The starting design was a 70-residue minibinder that sat with its fourth and fifth helices against a Knr4/Smi1-like domain-containing protein from Alphaproteobacteria. All structures and binding effects here were computed, not measured, and could be mistaken.

Target sequence: MSLGRFISLWMHPSSIADVVTEDELARAEGRLQTRLPADYRNALLEFGLPRPTIELLNAIVNRQLGLRDVSDFLTPAEMVTVTEDWRDLGLPDGLIAFATDCTGNLFCFPTQTDASDKLPVVFFDHDDHSADVIAPSFDRWINKFCGVAPH

Starting design: MDVEKFLEELKRESPYFARKFEEIRESNSEAYDEIIEAIRNRDIDKLLEIADKYEVRSTAYQIIQKLRAQ

Predicted starting complex, target first:
């Protein structure tokens, strides 16, 4: 639900979110040996992978909203490569990346063996390697950006 | 504008930018050339267009922020 609204607010009206398939998600889960949270899976399957315009970055930074910006949502294949690359650079084994901010810090889900509907969103700062929970779920995290007025 | 100096300073400040900008140079020469020209001209409006046109938002945004700081 929140992802659909995010797309309506922060993508060009003529743009279409990239289709994400069950097979792509399942392949990433297999490679990362985890289950992605259901709210994230279902949102991507229904609405696709968002490609926000630079307007979102401008709004967050220029208005000093205290909200961490998001620049890129990773495809399922990119989740695998970015996560594996960062394991050598300090990303804890218990985190997988699903998005990045404009300077390359990572938004992550914790790994899980039991499927859960919701997992917290963890922000990994690549400069000091801190990892902090910033939202109780993907849907709640996305909803933070829906509260930013476009302009 | 000394584009090479501008870029070297930004690459030093942001290793992430350096890596992403090198990826652009290797994979999309049109985007690279447009970015270089936009920097030379200090053309923030063009950088905003480039960001969405070539899907290089993080790169374009860091350039814009550095231009605005001058």
């Amino acid at each position: 639900m929140s992802l659909g609204r995010f797309i309506s607010l922060w993508m060009h009206p003529s743009s279409i979110a990239d289709v994400v398939t069950e097979d792509e998600l399942a392949r990433a889960e297999g490679r990362l040996q985890t289950r992605l949270p259901a709210d994230y899976r279902n949102a991507l399957l229904e609405f696709g992978l968002p490609r926000p315009t630079i307007e979102l970055l401008n709004a967050i930074v220029n208005r000093q909203l205290g909200l961490r910006d998001v620049s890129d949502f990773l495809t399922p294949a990119e989740m695998v490569t970015v996560t594996e690359d960062w394991r050598d650079l300090g990303l804890p084994d218990g985190l997988i990346a699903f998005a990045t901010d404009c300077t390359g810090n990572l938004f992550c889900f914790p790994t899980q063996t039991d499927a859960s509907d919701k997992l917290p969103v963890v922000f990994f700062d690549h400069d000091d390697h801190s990892a902090d929970v910033i939202a109780p779920s993907f849907d709640r995290w996305i909803n933070k950006f829906c509260g930013v007025a476009p302009h | 504008m000394d584009v090479e100096k501008f870029l070297e300073e930004l690459k030093r400040e942001s290793p992430y930018f350096a890596r992403k900008f090198e990826e652009i140079r290797e994979s999309n020469s049109e985007a690279y050339d447009e970015i270089i020209e936009a920097i030379r001209n200090r053309d923030i409006d063009k950088l905003l267009e480039i960001a969405d046109k070539y899907e290089v938002r993080s790169t374009a945004y860091q350039i814009i922020q550095k231009l605005r700081a001058q």

The binder's L48, A51, R57 and Y61 gathered around target I54. Binder D52 hydrogen-bonded to target H12, while binder E55 and R57 formed salt bridges with target R51 and D72, respectively. Binder Y16, S58 and Q62 met the target's C102 to G104 stretch.

Each candidate was made from and compared with the parent sequence, the best design up to then. Its mutations were carried forward only if it improved on that parent.

## Candidate 1

Introducing Y to P at position 16, A to I at position 51 and S to T at position 58 lowered predicted binding. The original residues touched target T103/G104, I54 and C102, respectively. Proline can disrupt a helix, but no reliable complex emerged and no single mutation could be blamed.

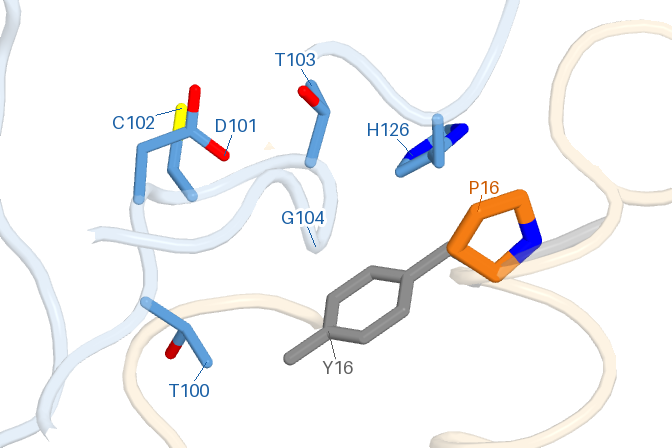
Y to P at position 16, overlaid on the parent's pose, with the old side chain gray, the new one orange and target residues, including T103 and G104, blue. Here and below, any dashes link polar atoms that lie close in one sampled model; the text follows the consensus of the predictions, so the two can differ.

## Candidate 2

The binder with Y to I at position 16, F to M at position 21 and Q to K at position 62 was a weaker predicted hit than the parent sequence. Binder Q62 had hydrogen-bonded to the target's C102 backbone and Y16 had lain nearby, whereas F21 had no consistent target contact. The replacements could not be placed reliably.

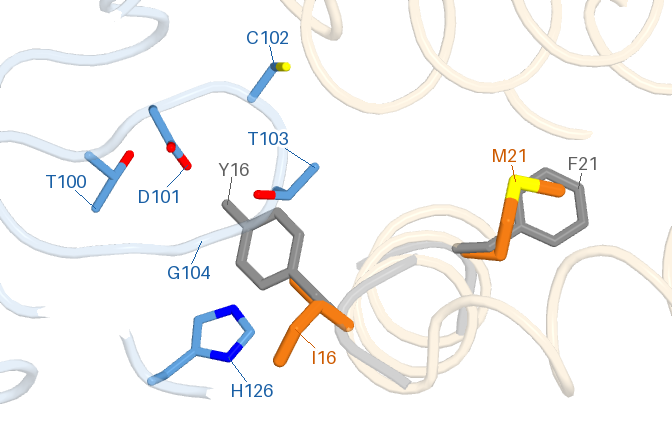
Y to I at position 16 and F to M at position 21, overlaid on the parent's pose, with target T100 to G104.

## Candidate 3

With Y to F at position 16 and D to L at position 52, the modelled grip loosened. Phenylalanine lacks tyrosine's hydroxyl, and leucine's side chain cannot reproduce aspartate's hydrogen bonds to target H12 and the I54 backbone. Either loss might have mattered; the new arrangement was uncertain.

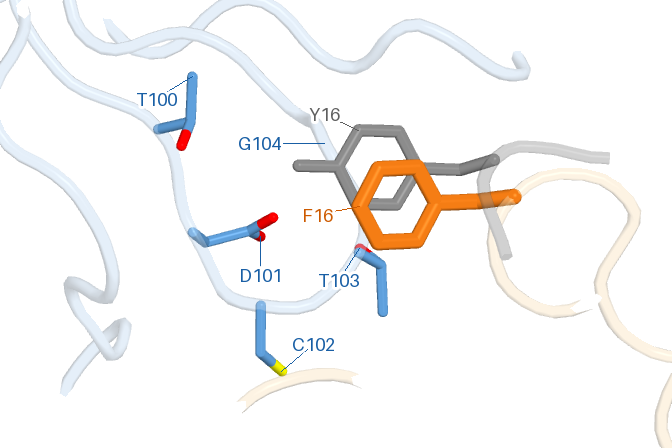
Y to F at position 16, with target T100 to G104.

## Candidate 4

Introducing S to Y at position 58 reduced predicted binding. The small serine had rested against target C102. The tyrosine variant had no dependable placement, which suggested too little room there for an aromatic ring.

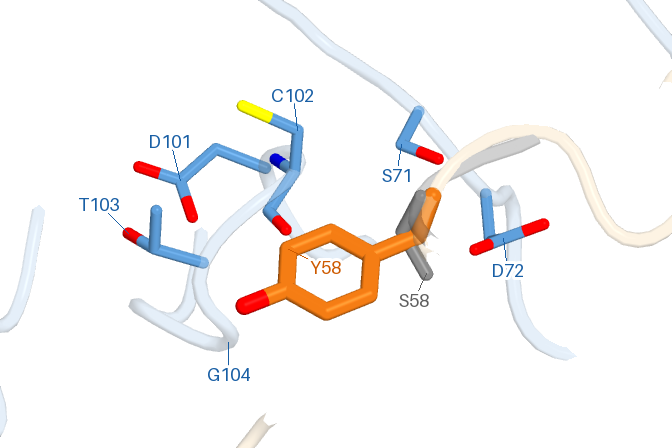
S to Y at position 58, overlaid on the parent's pose, with target S71, D72 and C102.

## Candidate 5

The binder with R to I at position 57 and Q to I at position 65 was a weaker computed hit than the parent sequence. Its contacts were unresolved. Binder R57 had paired with target D72, while Q65 only grazed target V61, making the lost arginine the likelier cause.

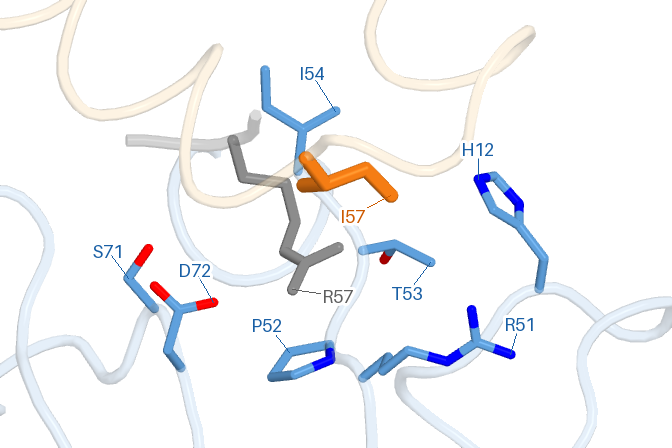
R to I at position 57, with target P52, I54 and D72.

## Candidate 6

With E to D at position 55, the predicted grip tightened greatly, and this candidate became the parent sequence. Aspartate, one methylene shorter, kept the salt bridge to target R51, despite lying near the like-charged target D72.

Binder D52 now also rested against target H12. Binder R57 left target T53, but gained contact with target L57 and a hydrogen bond to the target's S71 backbone. The shorter acid may have let its neighbours settle more closely.

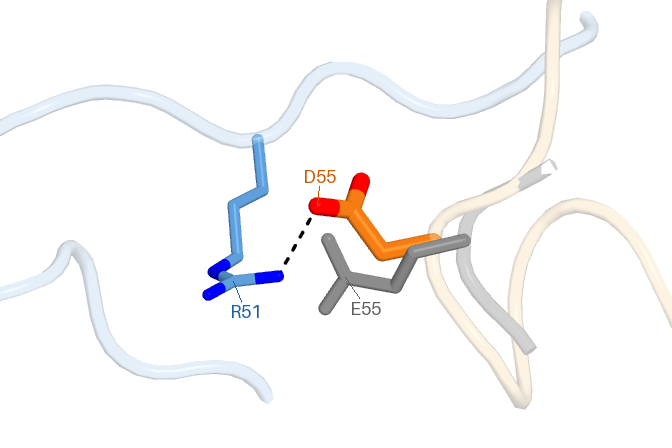
E to D at position 55, with target R51.

## Candidate 7

Introducing D to H at position 52 sharply lowered predicted binding. Aspartate had hydrogen-bonded to target H12 and the I54 backbone. No trustworthy complex emerged with histidine, whose larger, mostly neutral ring probably could not match that geometry.

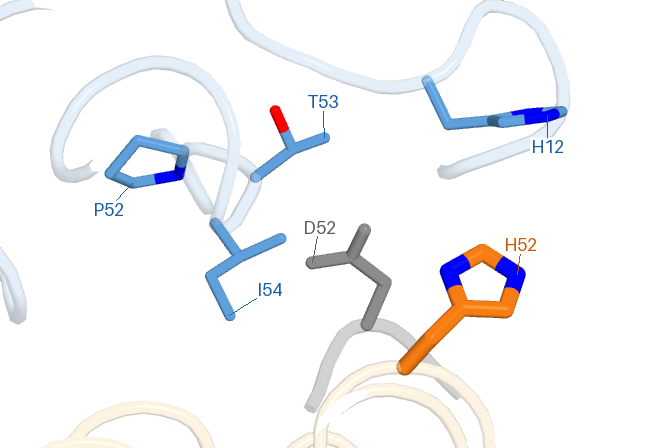
D to H at position 52, with target H12, T53 and I54.

## Candidate 8

The binder with R to Q at position 57 was a far weaker predicted hit than the parent sequence. Arginine had hydrogen-bonded to the target backbone at P52 and S71 while pairing with target D72. Glutamine's placement was uncertain, but it lacks the charge and probably the reach for that job.

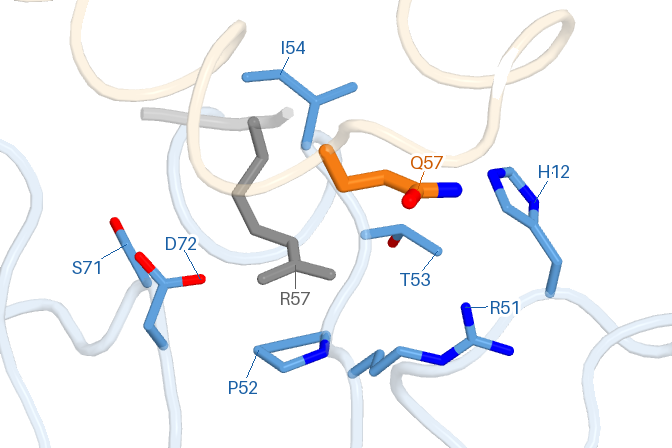
R to Q at position 57, with target P52, S71 and D72.

## Candidate 9

With A to I at position 51, the modelled grip loosened greatly. Alanine's methyl group had touched target I54, and the variant found no convincing fit. Although isoleucine is more hydrophobic, its branched bulk probably crowded a snug contact.

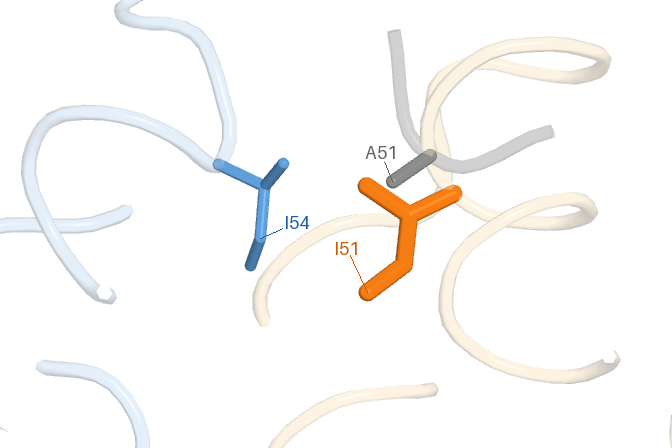
A to I at position 51, with target I54.

## Candidate 10

Introducing A to K at position 60 cut predicted binding steeply. Alanine had only brushed target I54, so lost contact hardly explained the result. Lysine's length or charge may have been hard to accommodate, though no reliable structure showed this.

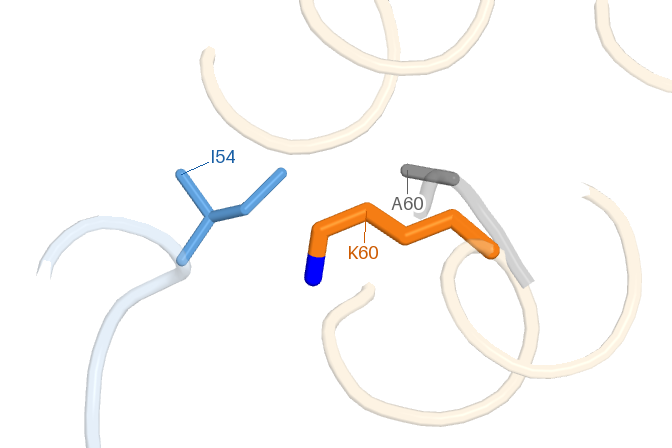
A to K at position 60, with target I54.

## Candidate 11

The binder with Y to G at position 16 and R to V at position 68 was a much weaker computed hit than the parent sequence. Glycine removed the ring that had covered target T103 and G104, whereas the arginine had merely skimmed target N62. Both replacements also favor helices less, but the unresolved complex left the cause open.

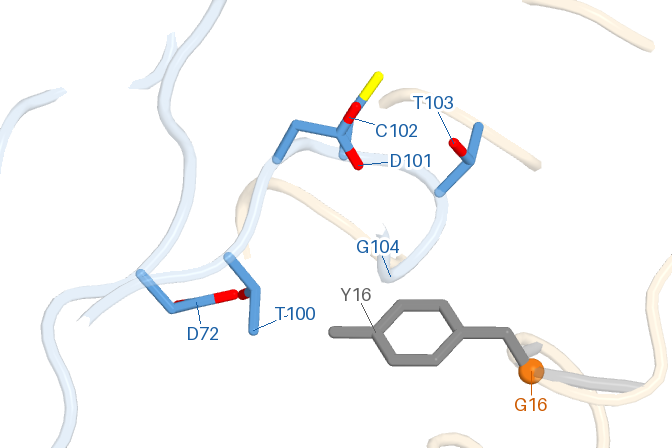
Y to G at position 16, overlaid on the parent's pose, with target T103 and G104.

## Candidate 12

With Y to W at position 16, D to A at position 55 and Y to P at position 61, the predicted grip loosened markedly. Tryptophan added bulk, alanine removed the charge facing target R51, and proline replaced a ring lying along the target helix from I54 to V61. Proline may also have distorted the binder's fifth helix; the new contacts were unclear.

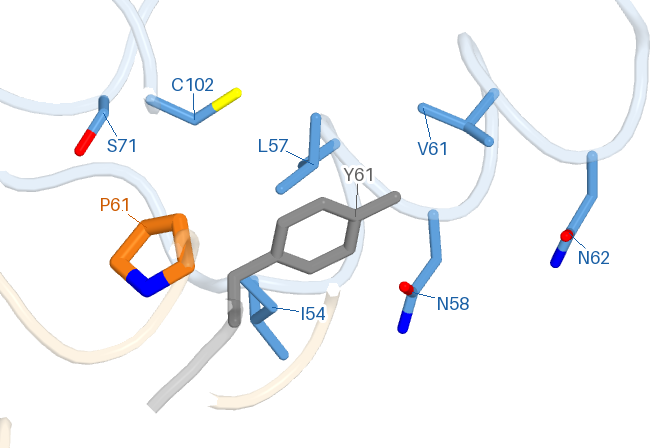
Y to P at position 61, with target I54, L57, N58 and V61.

## Candidate 13

Introducing D to Q at position 55 greatly lowered predicted binding. Glutamine still touched target R51, but the salt bridge was gone. Binder R57 swapped target L57 for T53, and binder Y61 lost target N58. Contact alone seemed insufficient at position 55, with a short, negatively charged side chain serving best.

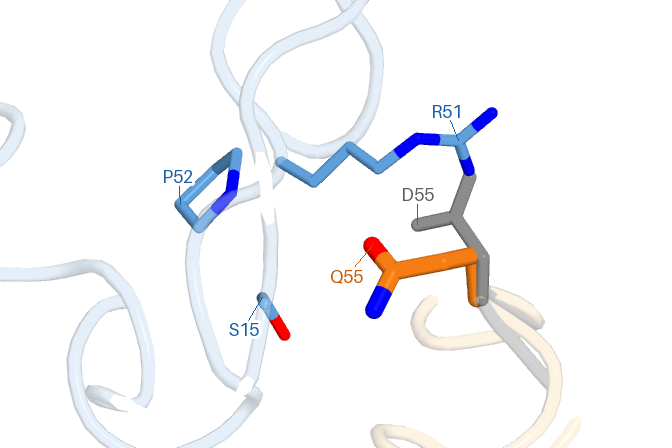
D to Q at position 55, with target S15, R51 and P52.

## Candidate 14

The binder with Y to L at position 16, D to Q at position 52 and Q to L at position 62 was a far weaker predicted hit than the parent sequence. The mutations altered the partners of target T103, H12 and C102, respectively. Disturbed hydrogen bonding was a plausible cause, but the variant could not be positioned with confidence.

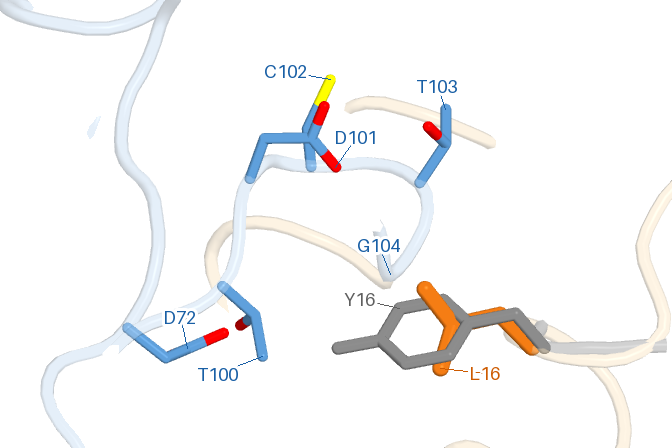
Y to L at position 16, overlaid on the parent's pose, with target C102 to G104.

## Candidate 15

With D to G at position 55, Y to H at position 61 and Q to S at position 65, the computed grip loosened severely. Glycine could not form the salt bridge to target R51, and the other mutations shrank side chains facing the target helix. The lost charge echoed candidate 13, although this poorly defined complex could not separate the effects.

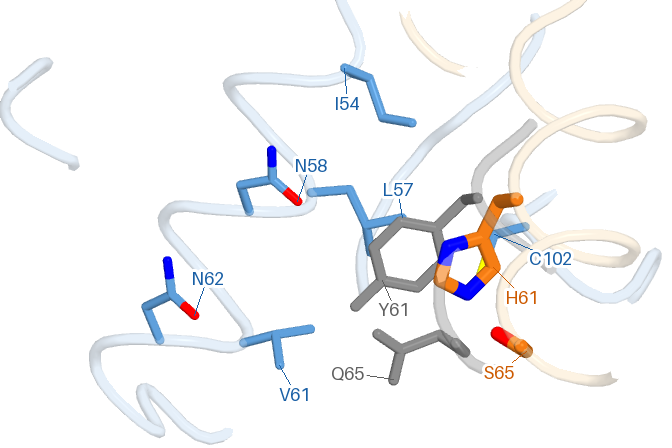
Y to H at position 61 and Q to S at position 65, with target I54, L57, V61 and N62.

## Candidate 16

Introducing S to V at position 58 and R to S at position 68 strongly reduced predicted binding. The original serine had met target C102, while the arginine scarcely reached target N62. Crowding by branched valine would fit candidate 4, though no dependable structure confirmed it.

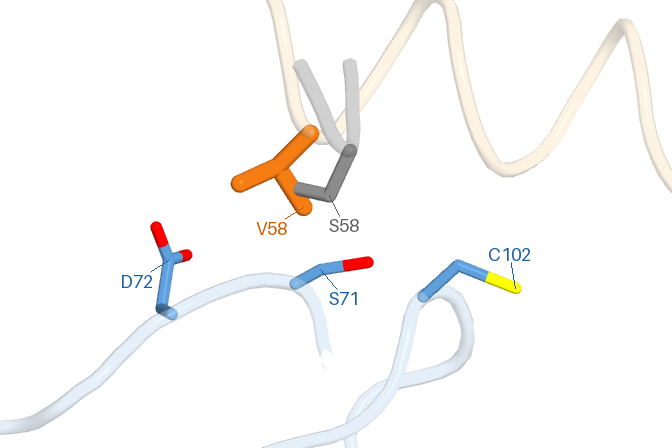
S to V at position 58, with target S71, D72 and C102.

## Candidate 17

The binder with L to M at position 48 and Y to H at position 61 was a stronger predicted hit and became the parent sequence. Methionine kept leucine's contact with target I54. Histidine retained target I54, L57, V61 and C102 but lost N58.

These contacts did not explain the gain, and neither mutation was tested alone. Still, histidine was tolerated here, making it a less likely culprit in candidate 15.

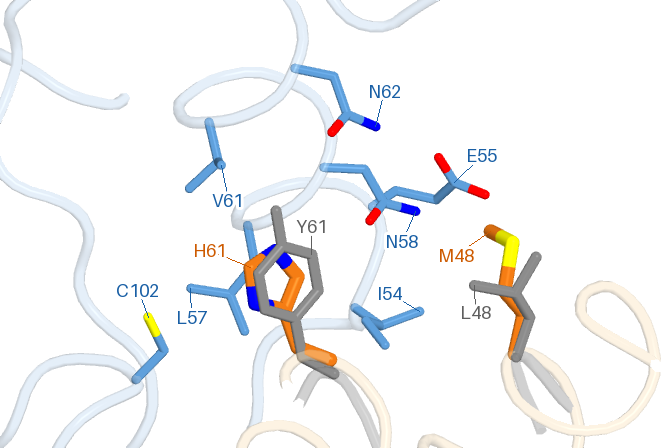
Y to H at position 61 and L to M at position 48, with target I54, L57, V61 and C102.

## Candidate 18

With A to T at position 51, S to M at position 58 and R to N at position 68, the modelled grip loosened greatly. Small side chains facing target I54 and C102 both grew, while the arginine had only grazed target N58 and N62. The fit was uncertain, but crowding would agree with candidates 4 and 9.

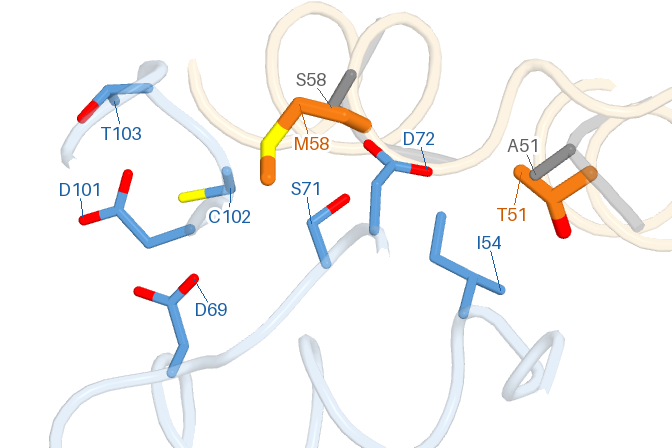
S to M at position 58 and A to T at position 51, overlaid on the parent's pose, with target I54, S71 and C102.

## Candidate 19

Introducing S to A at position 58, H to M at position 61 and Q to L at position 65 raised predicted binding, and all three were kept. Alanine stayed against target C102, and its backbone hydrogen-bonded to target S71. Methionine held target I54, L57 and C102, trading V61 for N58, while leucine settled against that V61.

Elsewhere, binder M48 reached target N58, binder R68 hydrogen-bonded to the same residue, and binder Q62 touched target T103. A more hydrophobic fifth helix may have seated better, though no mutation could be credited alone.

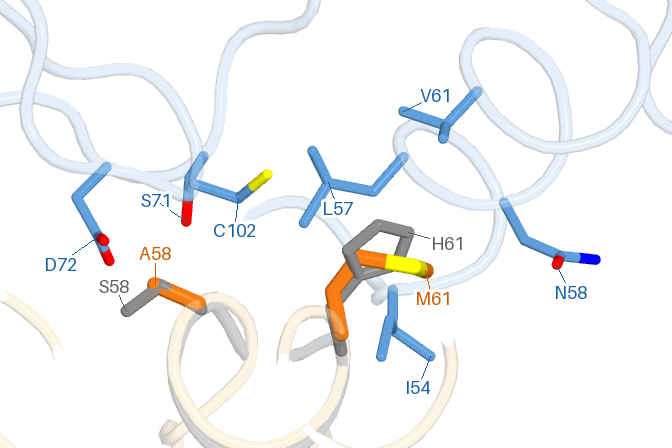
H to M at position 61 and S to A at position 58, with target I54, L57, N58, S71 and C102.

## The final design and the target's preferences

Candidate 19 ranked best overall, far above the start in predicted binding. It differed from the start at M48, D55, A58, M61 and L65.

Final design: MDVEKFLEELKRESPYFARKFEEIRESNSEAYDEIIEAIRNRDIDKLMEIADKYDVRATAMQIILKLRAQ

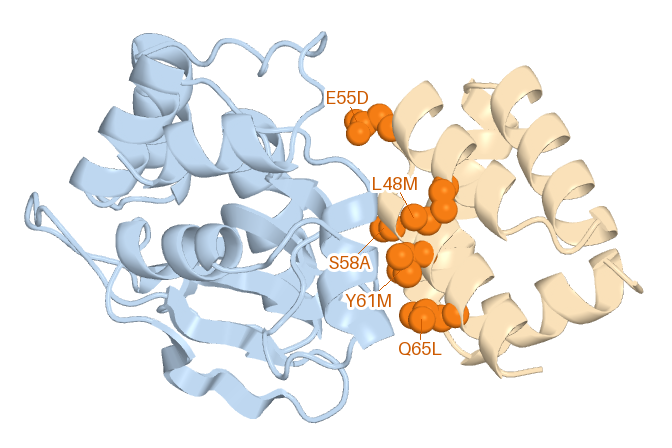
The final complex, with the target pale blue, the binder pale orange and side chains that differ from the start as orange spheres.

The predictions favored a polar core to the interface: a short acid at binder position 55 for target R51, arginine at 57 for target D72 and the nearby backbone, and aspartate at 52 for target H12 and the I54 backbone. Beside it, they favored hydrophobic side chains, the binder's M48, M61 and L65, along the target helix from I54 to V61. Binder Y16 and Q62 covered target C102 to G104 and seemed worth keeping, though neither was mutated alone.

Small residues were preferred at binder positions 51, 58 and 60, all finally alanine. The changes to avoid, by these predictions, were added bulk at those positions, loss of charge at 52, 55 or 57, and probably proline in the interface helices.